Engineer: An aspartate sits in a loop just ahead of the hydrophobic tail of our target, 2-amino-4-hydroxy-6-hydroxymethyldihydropteridine pyrophosphokinase from Prevotella. The binder is a nanobody, numbered sequentially along its chain.

Target: MKVIITLGSNYNQEENIRKAKERLKELFPNICFSEQKWTEPIGIVSDRFLNCIATFETSYPQAIIERYFKQIETELGDSHENHKNGLVRIDIDLIKYGNKTIRDIIWL

Starting nanobody: QLQLVESGGGLVQAGGSMRLSCAASRNIADDVLGWHRQAPGKQRELVAKINGEIIRYADSVKGRFTISRDNTKNTVYLQMNSLKVEDTAVYYCAAWQIEEAIAYWGQGTQVTVSS

Predicted complex (target, then binder):
């Protein structure tokens, strides 16, 4: 299954993206990352977002992948309290799983 | 490389309808496709966007405009109904190659809505 995800951060952005990339490489050794792109926040009042796209192949089911993403987000200190304050240390969102589109990429 | 060519623009009376087409030079089934517009003196704004089966519209056009695509013809459409003078703009077709986050733009087509 070919998988496409986004990474996004509006707080300590370069460091948190770097940490997320390292954890994702451990789980998905064939993962490739796009160039990073700065964007203005959409739907929240915050600092700018640093974003990138990542693509990998896996035999894991969608639910397992999403659980791994949640685990990485939690390990890097993301929480609902941070979101209340407009802080996104790291978001890892599933965009495509095989031929199925799961989410839109709002910053494209 | 991807080339996008818009067609179907022109002059239309308020309340009328118009359909824009955008022909792509390659298969676009995996791309995010959209229509943007730019009115005189304003910044370019999203009108409609299609990503797989997920469709988004600007609030100002919901219920009046419909985006669709025909992947066998590598074409994306914008059906515009109940047109208003405020819809007057240059309309641009756009495609994003998701994996590389690369955007491609057409040349634009003028839509003029007269009262």
């Amino acid at each position: 299954m070919k998988v496409i995800i986004t990474l996004g951060s509006n707080y300590n952005q370069e460091e948190n993206i770097r940490k997320a990339k390292e954890r994702l490489k451990e789980l998905f050794p064939n993962i490739c990352f796009s160039e990073q792109k700065w964007t203005e926040p959409i739907g929240i009042v915050s600092d700018r977002f640093l974003n990138c796209i990542a693509t990998f192949e896996t035999s894991y089911p969608q639910a397992i992948i999403e659980r791994y993403f949640k685990q990485i987000e939690t390990e890097l200190g993301d929480s609902h309290e941070n979101h209340k304050n407009g802080l996104v240390r790291i978001d890892i969102d599933l965009i495509k799983y095989g031929n199925k589109t799961i989410r839109d990429i709002i910053w494209l | 490389q991807l080339q996008l060519v818009e067609s179907g623009g022109g002059l239309v009376q308020a309340g009328g309808s118009m359909r824009l087409s955008c022909a792509a030079s390659r298969n676009i089934a995996d791309d995010v496709l959209g229509w943007h517009r730019q009115a005189p003196g304003k910044q370019r704004e999203l009108v409609a966007k299609i990503n797989g089966e997920i469709i988004r519209y600007a609030d100002s056009v919901k219920g009046r405009f419909t985006i669709s695509r025909d992947n066998t013809k590598n074409t994306v459409y914008l059906q515009m109904n109940s047109l208003k003078v405020e819809d007057t703009a240059v309309y641009y077709c756009a495609a994003w190659q998701i994996e590389e986050a690369i955007a491609y733009w057409g040349q634009g087509t003028q839509v003029t809505v007269s009262s």

How do they meet?

Analyst: Every structure and binding change here is computed rather than measured. That aspartate, target Asp104, forms salt bridges with binder Lys49 and Arg56 and a hydrogen bond with Asn51, all in CDR2. In CDR3, Trp96 rests on target Leu108, Ile98 touches target Ile4, and Glu99 pairs with target Lys2. In CDR1, Asp30 pairs with target Lys96.

Engineer: What does mutating binder Asn51 to Tyr do?

Analyst: Predicted binding is stronger, and this becomes the running best. The hydrogen bond to target Asp104 gives way to ring packing against target Ile95 and Thr101, which plausibly buries more surface. Binder Ile98 also shifts from target Ile4 to Ile105.

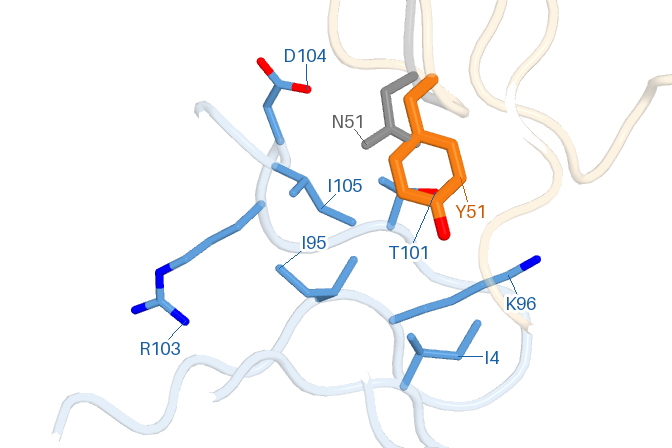
Binder Asn51 (gray) to Tyr (orange), with target residues including Ile95, Thr101 and Asp104 in blue. Only one of the repeated predictions is pictured each time, with dashes for its possible hydrogen bonds; the text follows the consensus of the predictions, so the two can differ.

Engineer: And binder Ile54 to Tyr, also in CDR2?

Analyst: Predicted affinity is about the same, so Ile54 stays. Isoleucine already touches target Thr101 and Arg103. Tyrosine adds target Ile102 and Asp104, with a hydrogen bond to the Ile102 backbone, but the extra contacts bring no clear benefit.

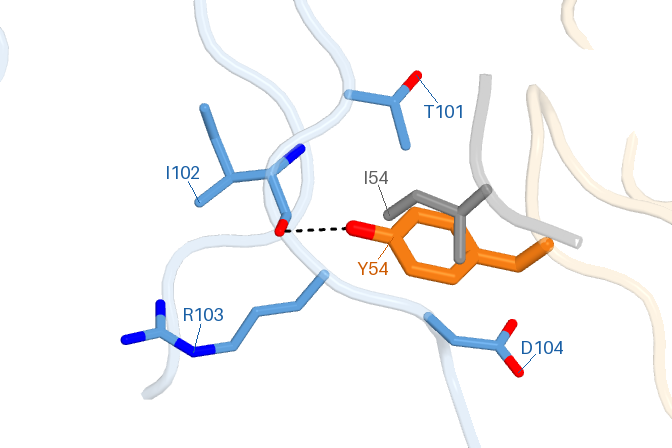
Binder Ile54 to Tyr, beside target Thr101 through Asp104.

Engineer: What about binder Ile98 to Thr?

Analyst: The calculation strongly disfavors it and finds no reliable binding arrangement. Ile98 lies against target Ile53 and Ile105 in the running best, and a smaller, polar side chain probably suits that hydrophobic patch poorly.

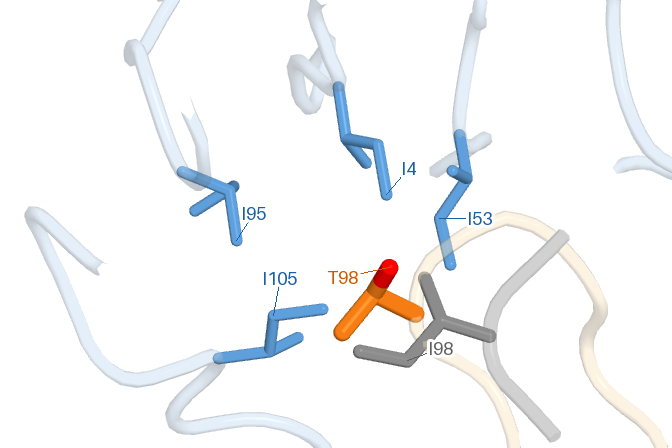
Binder Ile98 to Thr, overlaid on the earlier pose near target Ile4, Ile53, Ile95 and Ile105.

Engineer: Suppose the binder takes Tyr51 to Gln, Ile54 to Gln and Ile98 to Tyr together.

Analyst: Predicted binding is much weaker, with no trustworthy placement. The original residues cover target Ile95, Thr101, Arg103, Ile53 and Ile105. Disturbing that much packing may be the cause, but no single mutation can be blamed.

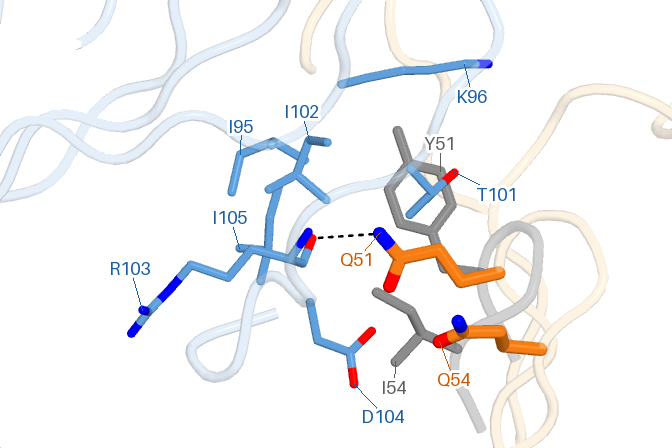
Binder Tyr51 to Gln and Ile54 to Gln, near target Ile95, Thr101 and Arg103.

Engineer: And binder Tyr51 to Gln alone?

Analyst: Predicted affinity is essentially unchanged, and Tyr51 stays. Glutamine trades the ring's packing for contact with target Asp104 and hydrogen bonds to the backbone of target Arg103 and Ile105, while binder Ile54 loses target Thr101. Polar contacts can apparently substitute here, which suggests the previous loss involves position 54 or 98.

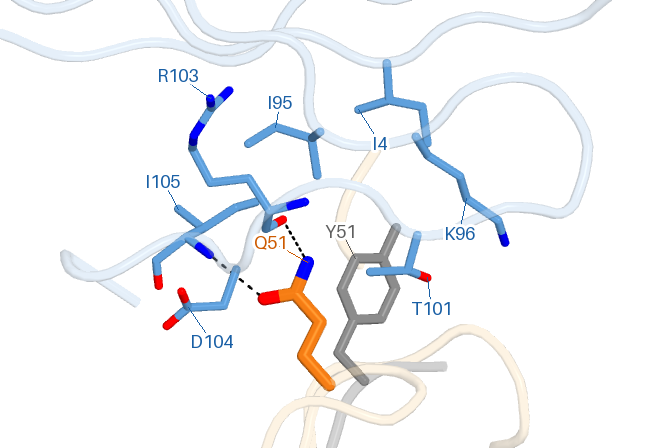
Binder Tyr51 to Gln, with target Ile95, Arg103, Asp104 and Ile105.

Engineer: How do binder Lys49 to Tyr, Gly52 to Thr and Trp96 to Val fare?

Analyst: They are heavily disfavored by the calculation, and the new contacts are uncertain. The variant removes the lysine that pairs with target Asp104 and bonds to the Ile105 backbone, enlarges a residue beside target Thr101, and shrinks the cover on target Leu108. Any of these could matter.

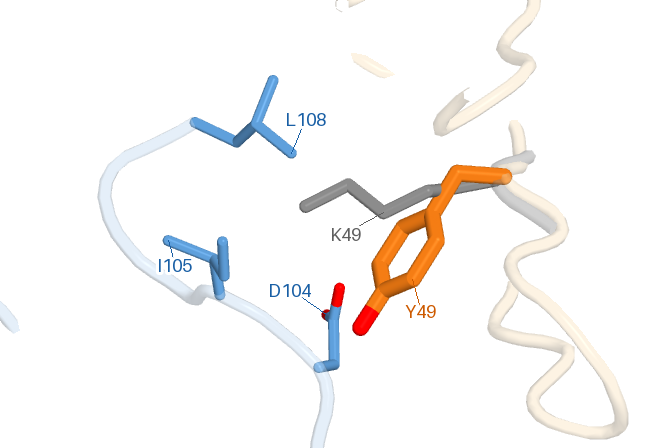
Binder Lys49 to Tyr, overlaid on the earlier pose near target Asp104, Ile105 and Leu108.

Engineer: What about binder Gly52 to Asp, Trp96 to Phe and Ala101 to Ser?

Analyst: Predicted affinity is higher, and all three join the running best. Where glycine only grazes target Thr101, aspartate packs against it and forms a hydrogen bond. Phe96 keeps target Leu108 and adds Ile53, and binder Ile98 regains target Ile4. Ser101, in CDR3, merely brushes target Ser34 and Ile53. The credit belongs to the set.

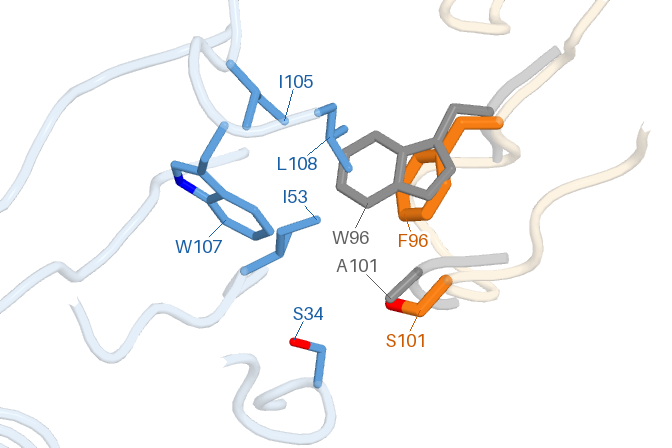
Binder Trp96 to Phe and Ala101 to Ser, with target Ser34, Ile53 and Leu108.

Engineer: Then binder Lys49 to Val, Phe96 to Met and Glu99 to Tyr?

Analyst: Predicted binding is far weaker, and no dependable complex emerges. The side chains that form salt bridges to target Asp104 and Lys2 are replaced, as is the ring on target Ile53 and Leu108. Lost charge pairing is a plausible cause, though it is not isolated.

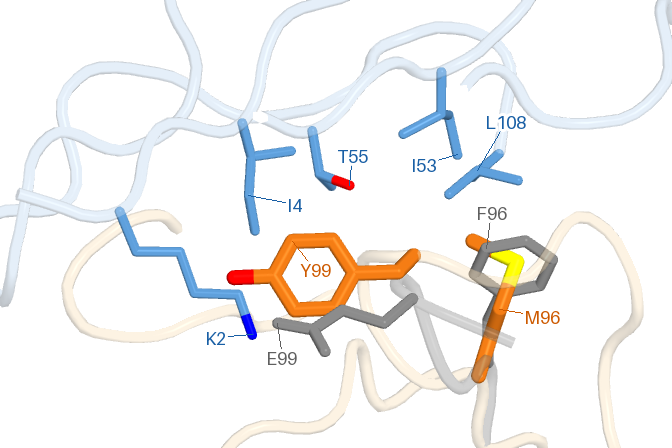
Binder Glu99 to Tyr and Phe96 to Met, overlaid on the earlier pose near target Lys2, Ile53 and Leu108.

Engineer: What happens with binder Tyr51 to Asn, Asp52 to Gly and Ser101 to Asp?

Analyst: The calculation disfavors this variant. Asp101 gains a salt bridge to target Lys37 and contact with Ser34, and binder Glu99 adds packing against target Lys2. However, Asn51 swaps target Ile95 and Thr101 for a hydrogen bond to Asp104, and Gly52 hardly reaches Thr101. The CDR2 losses may outweigh the gains.

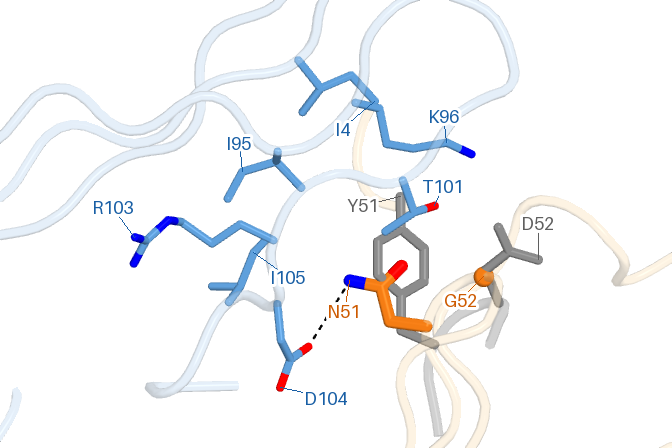
Binder Tyr51 to Asn and Asp52 to Gly, near target Ile95, Thr101 and Asp104.

Engineer: And binder Tyr51 to Leu, Asp52 to Gly and Gln97 to Glu?

Analyst: Predicted binding is about level, so the running best stands. Leucine keeps target Thr101 but not Ile95, the Asp52 hydrogen bond goes, and binder Glu99 again packs against target Lys2. Position 97 has no lasting contact either way. Asp52 thus seems dispensable in this combination.

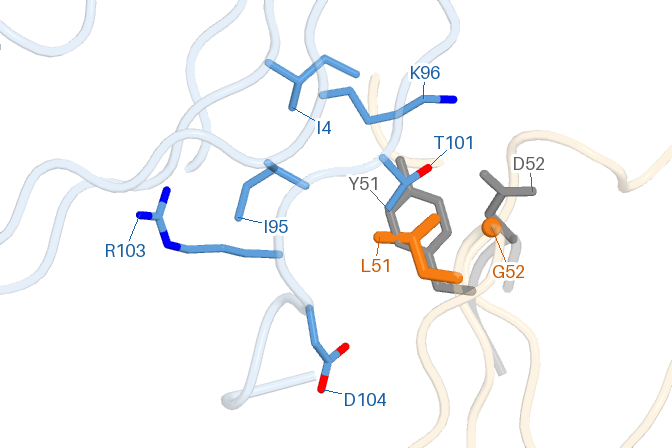
Binder Tyr51 to Leu and Asp52 to Gly, beside target Ile95 and Thr101.

Engineer: What does binder Phe96 to Ile do?

Analyst: It lowers predicted affinity. Isoleucine still touches target Leu108 but loses Ile53, which suggests the broader ring spans these two hydrophobic residues better.

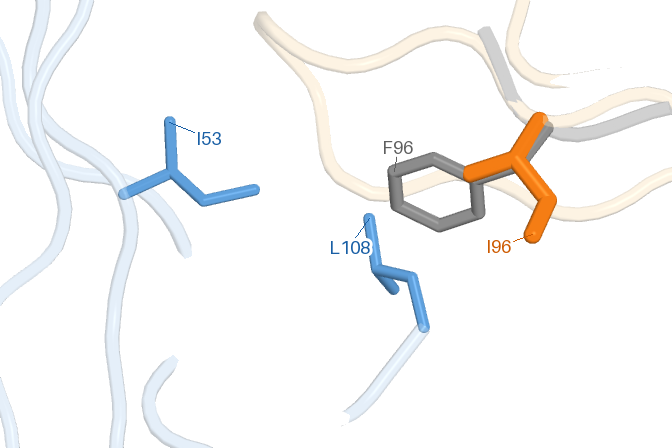
Binder Phe96 to Ile, with target Ile53 and Leu108.

Engineer: And binder Tyr51 to Asn by itself?

Analyst: Predicted binding is weaker. The hydrogen bond to target Asp104 returns at the expense of packing on target Ile95 and Thr101, so the preference for tyrosine over asparagine holds with Asp52 next door.

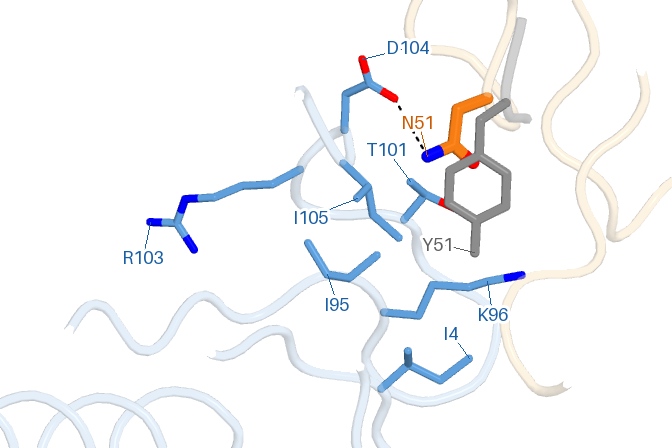
Binder Tyr51 to Asn, among target Ile95, Thr101 and Asp104.

Engineer: How about binder Ala103 to Trp, in CDR3?

Analyst: The calculation favors it, making it the running best. Alanine has no stable contact, whereas the large indole reaches target Leu108, probably shielding more of that terminal leucine from water. Binder Tyr51 also picks up target Asp104.

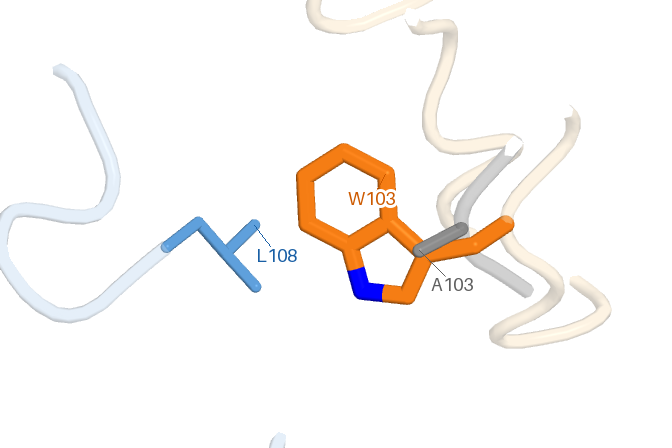
Binder Ala103 to Trp, beside target Leu108.

Engineer: What of binder Tyr51 to Ala, Ile54 to Lys and Trp103 to Phe?

Analyst: Predicted affinity is much lower, and the binder's position is unresolved. Alanine lacks the ring that covers target Ile95, Thr101 and Asp104, lysine would put positive charge near target Arg103, and phenylalanine offers target Leu108 less surface. These possible causes cannot be separated.

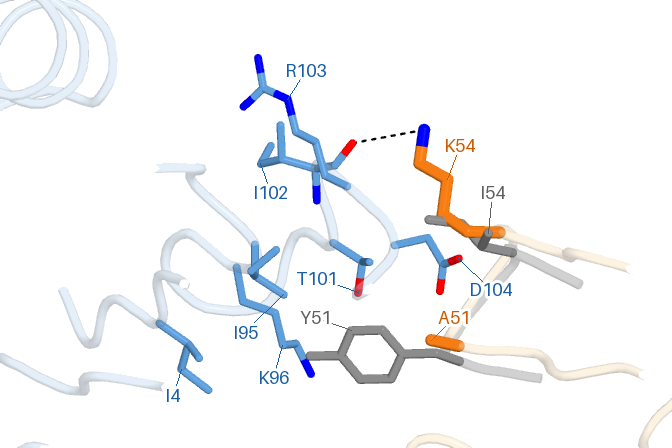
Binder Ile54 to Lys and Tyr51 to Ala, near target Ile95, Arg103 and Asp104.

Engineer: And binder Ile55 to Lys in CDR2, with Gln97 to Glu and Glu100 to Leu in CDR3?

Analyst: Predicted binding is stronger, and all three enter the running best. None of these positions touches the target consistently, before or after. Binder Lys49 gains a hydrogen bond to the backbone of target Ile106 and loses its salt bridge with Asp104. The contacts do not clearly explain the gain.

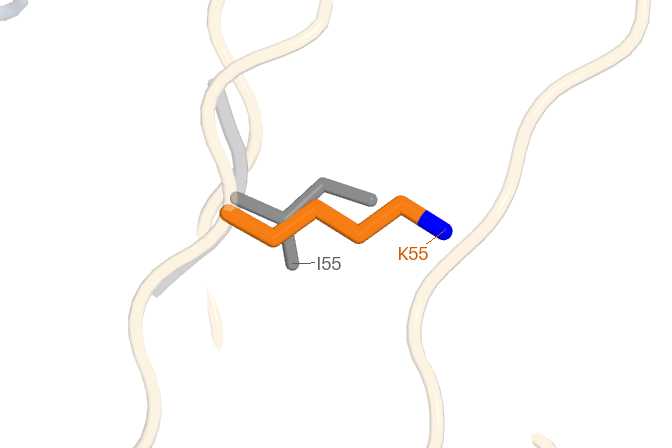
Binder Ile55 to Lys, with no target residue close enough to draw.

Engineer: What follows from binder Asp52 to Ser, Arg56 to His and Trp103 to Ile?

Analyst: The variant is strongly disfavored by the calculation, with no credible docking. Histidine is shorter than arginine and mostly neutral, so it probably cannot keep the salt bridge to target Asp104. The other mutations alter the partners of target Thr101 and Leu108 and may contribute too.

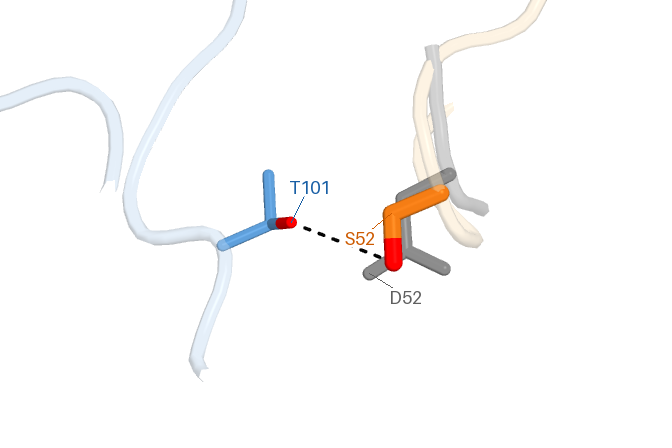
Binder Asp52 to Ser, next to target Thr101.

Engineer: And binder Ile54 to Val?

Analyst: Predicted affinity is far lower. Valine, one carbon smaller, keeps target Asp104 but loses Arg103. Binder Tyr51 and Arg56 stop packing against Asp104, and binder Lys49 loses its bond to target Ile106, although Arg56 now touches that residue. The extra carbon may help seat the whole loop.

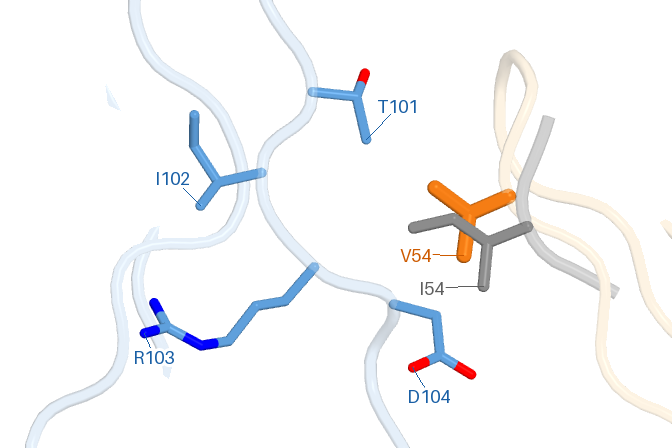
Binder Ile54 to Val, with target Arg103 and Asp104.

Engineer: Which design is best overall?

Analyst: The one carrying Asn51 to Tyr, Gly52 to Asp, Ile55 to Lys, Trp96 to Phe, Gln97 to Glu, Glu100 to Leu, Ala101 to Ser and Ala103 to Trp. Its predicted binding is far stronger than the starting nanobody's, and its interface is modelled with confidence.

Final nanobody: QLQLVESGGGLVQAGGSMRLSCAASRNIADDVLGWHRQAPGKQRELVAKIYDEIKRYADSVKGRFTISRDNTKNTVYLQMNSLKVEDTAVYYCAAFEIELSIWYWGQGTQVTVSS

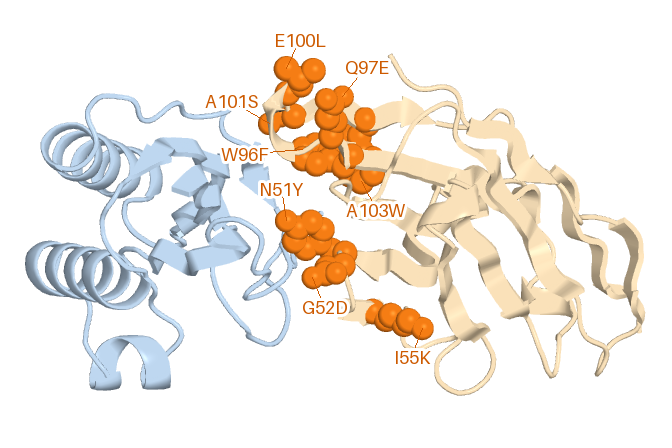
The final complex, with the target pale blue, the binder pale orange and the mutated side chains as orange spheres.

Engineer: So what does this target want from a binder?

Analyst: The predictions favor a CDR2 fitted closely to the target stretch from Thr101 to Leu108. Binder Lys49 donates hydrogen bonds to its backbone and Arg56 pairs with target Asp104, though neither is mutated alone. Binder position 51 suits tyrosine for packing, with glutamine comparable through backbone bonds. Position 54 suits isoleucine or tyrosine, both of which reach target Arg103. Binder Asp52 bonds to target Thr101 but may be optional.

In CDR3, they favor substantial hydrophobic side chains: Phe96 across target Ile53 and Leu108, Trp103 on that same leucine, and Ile98 against the target's isoleucines. Binder Asp30 and Glu99 retain salt bridges to target Lys96 and Lys2.

The binder residues to avoid, by these predictions, are asparagine at 51, valine at 54, isoleucine at 96 and threonine at 98. Replacing several established contacts at once is also risky, since most such variants lose any reliable predicted fit.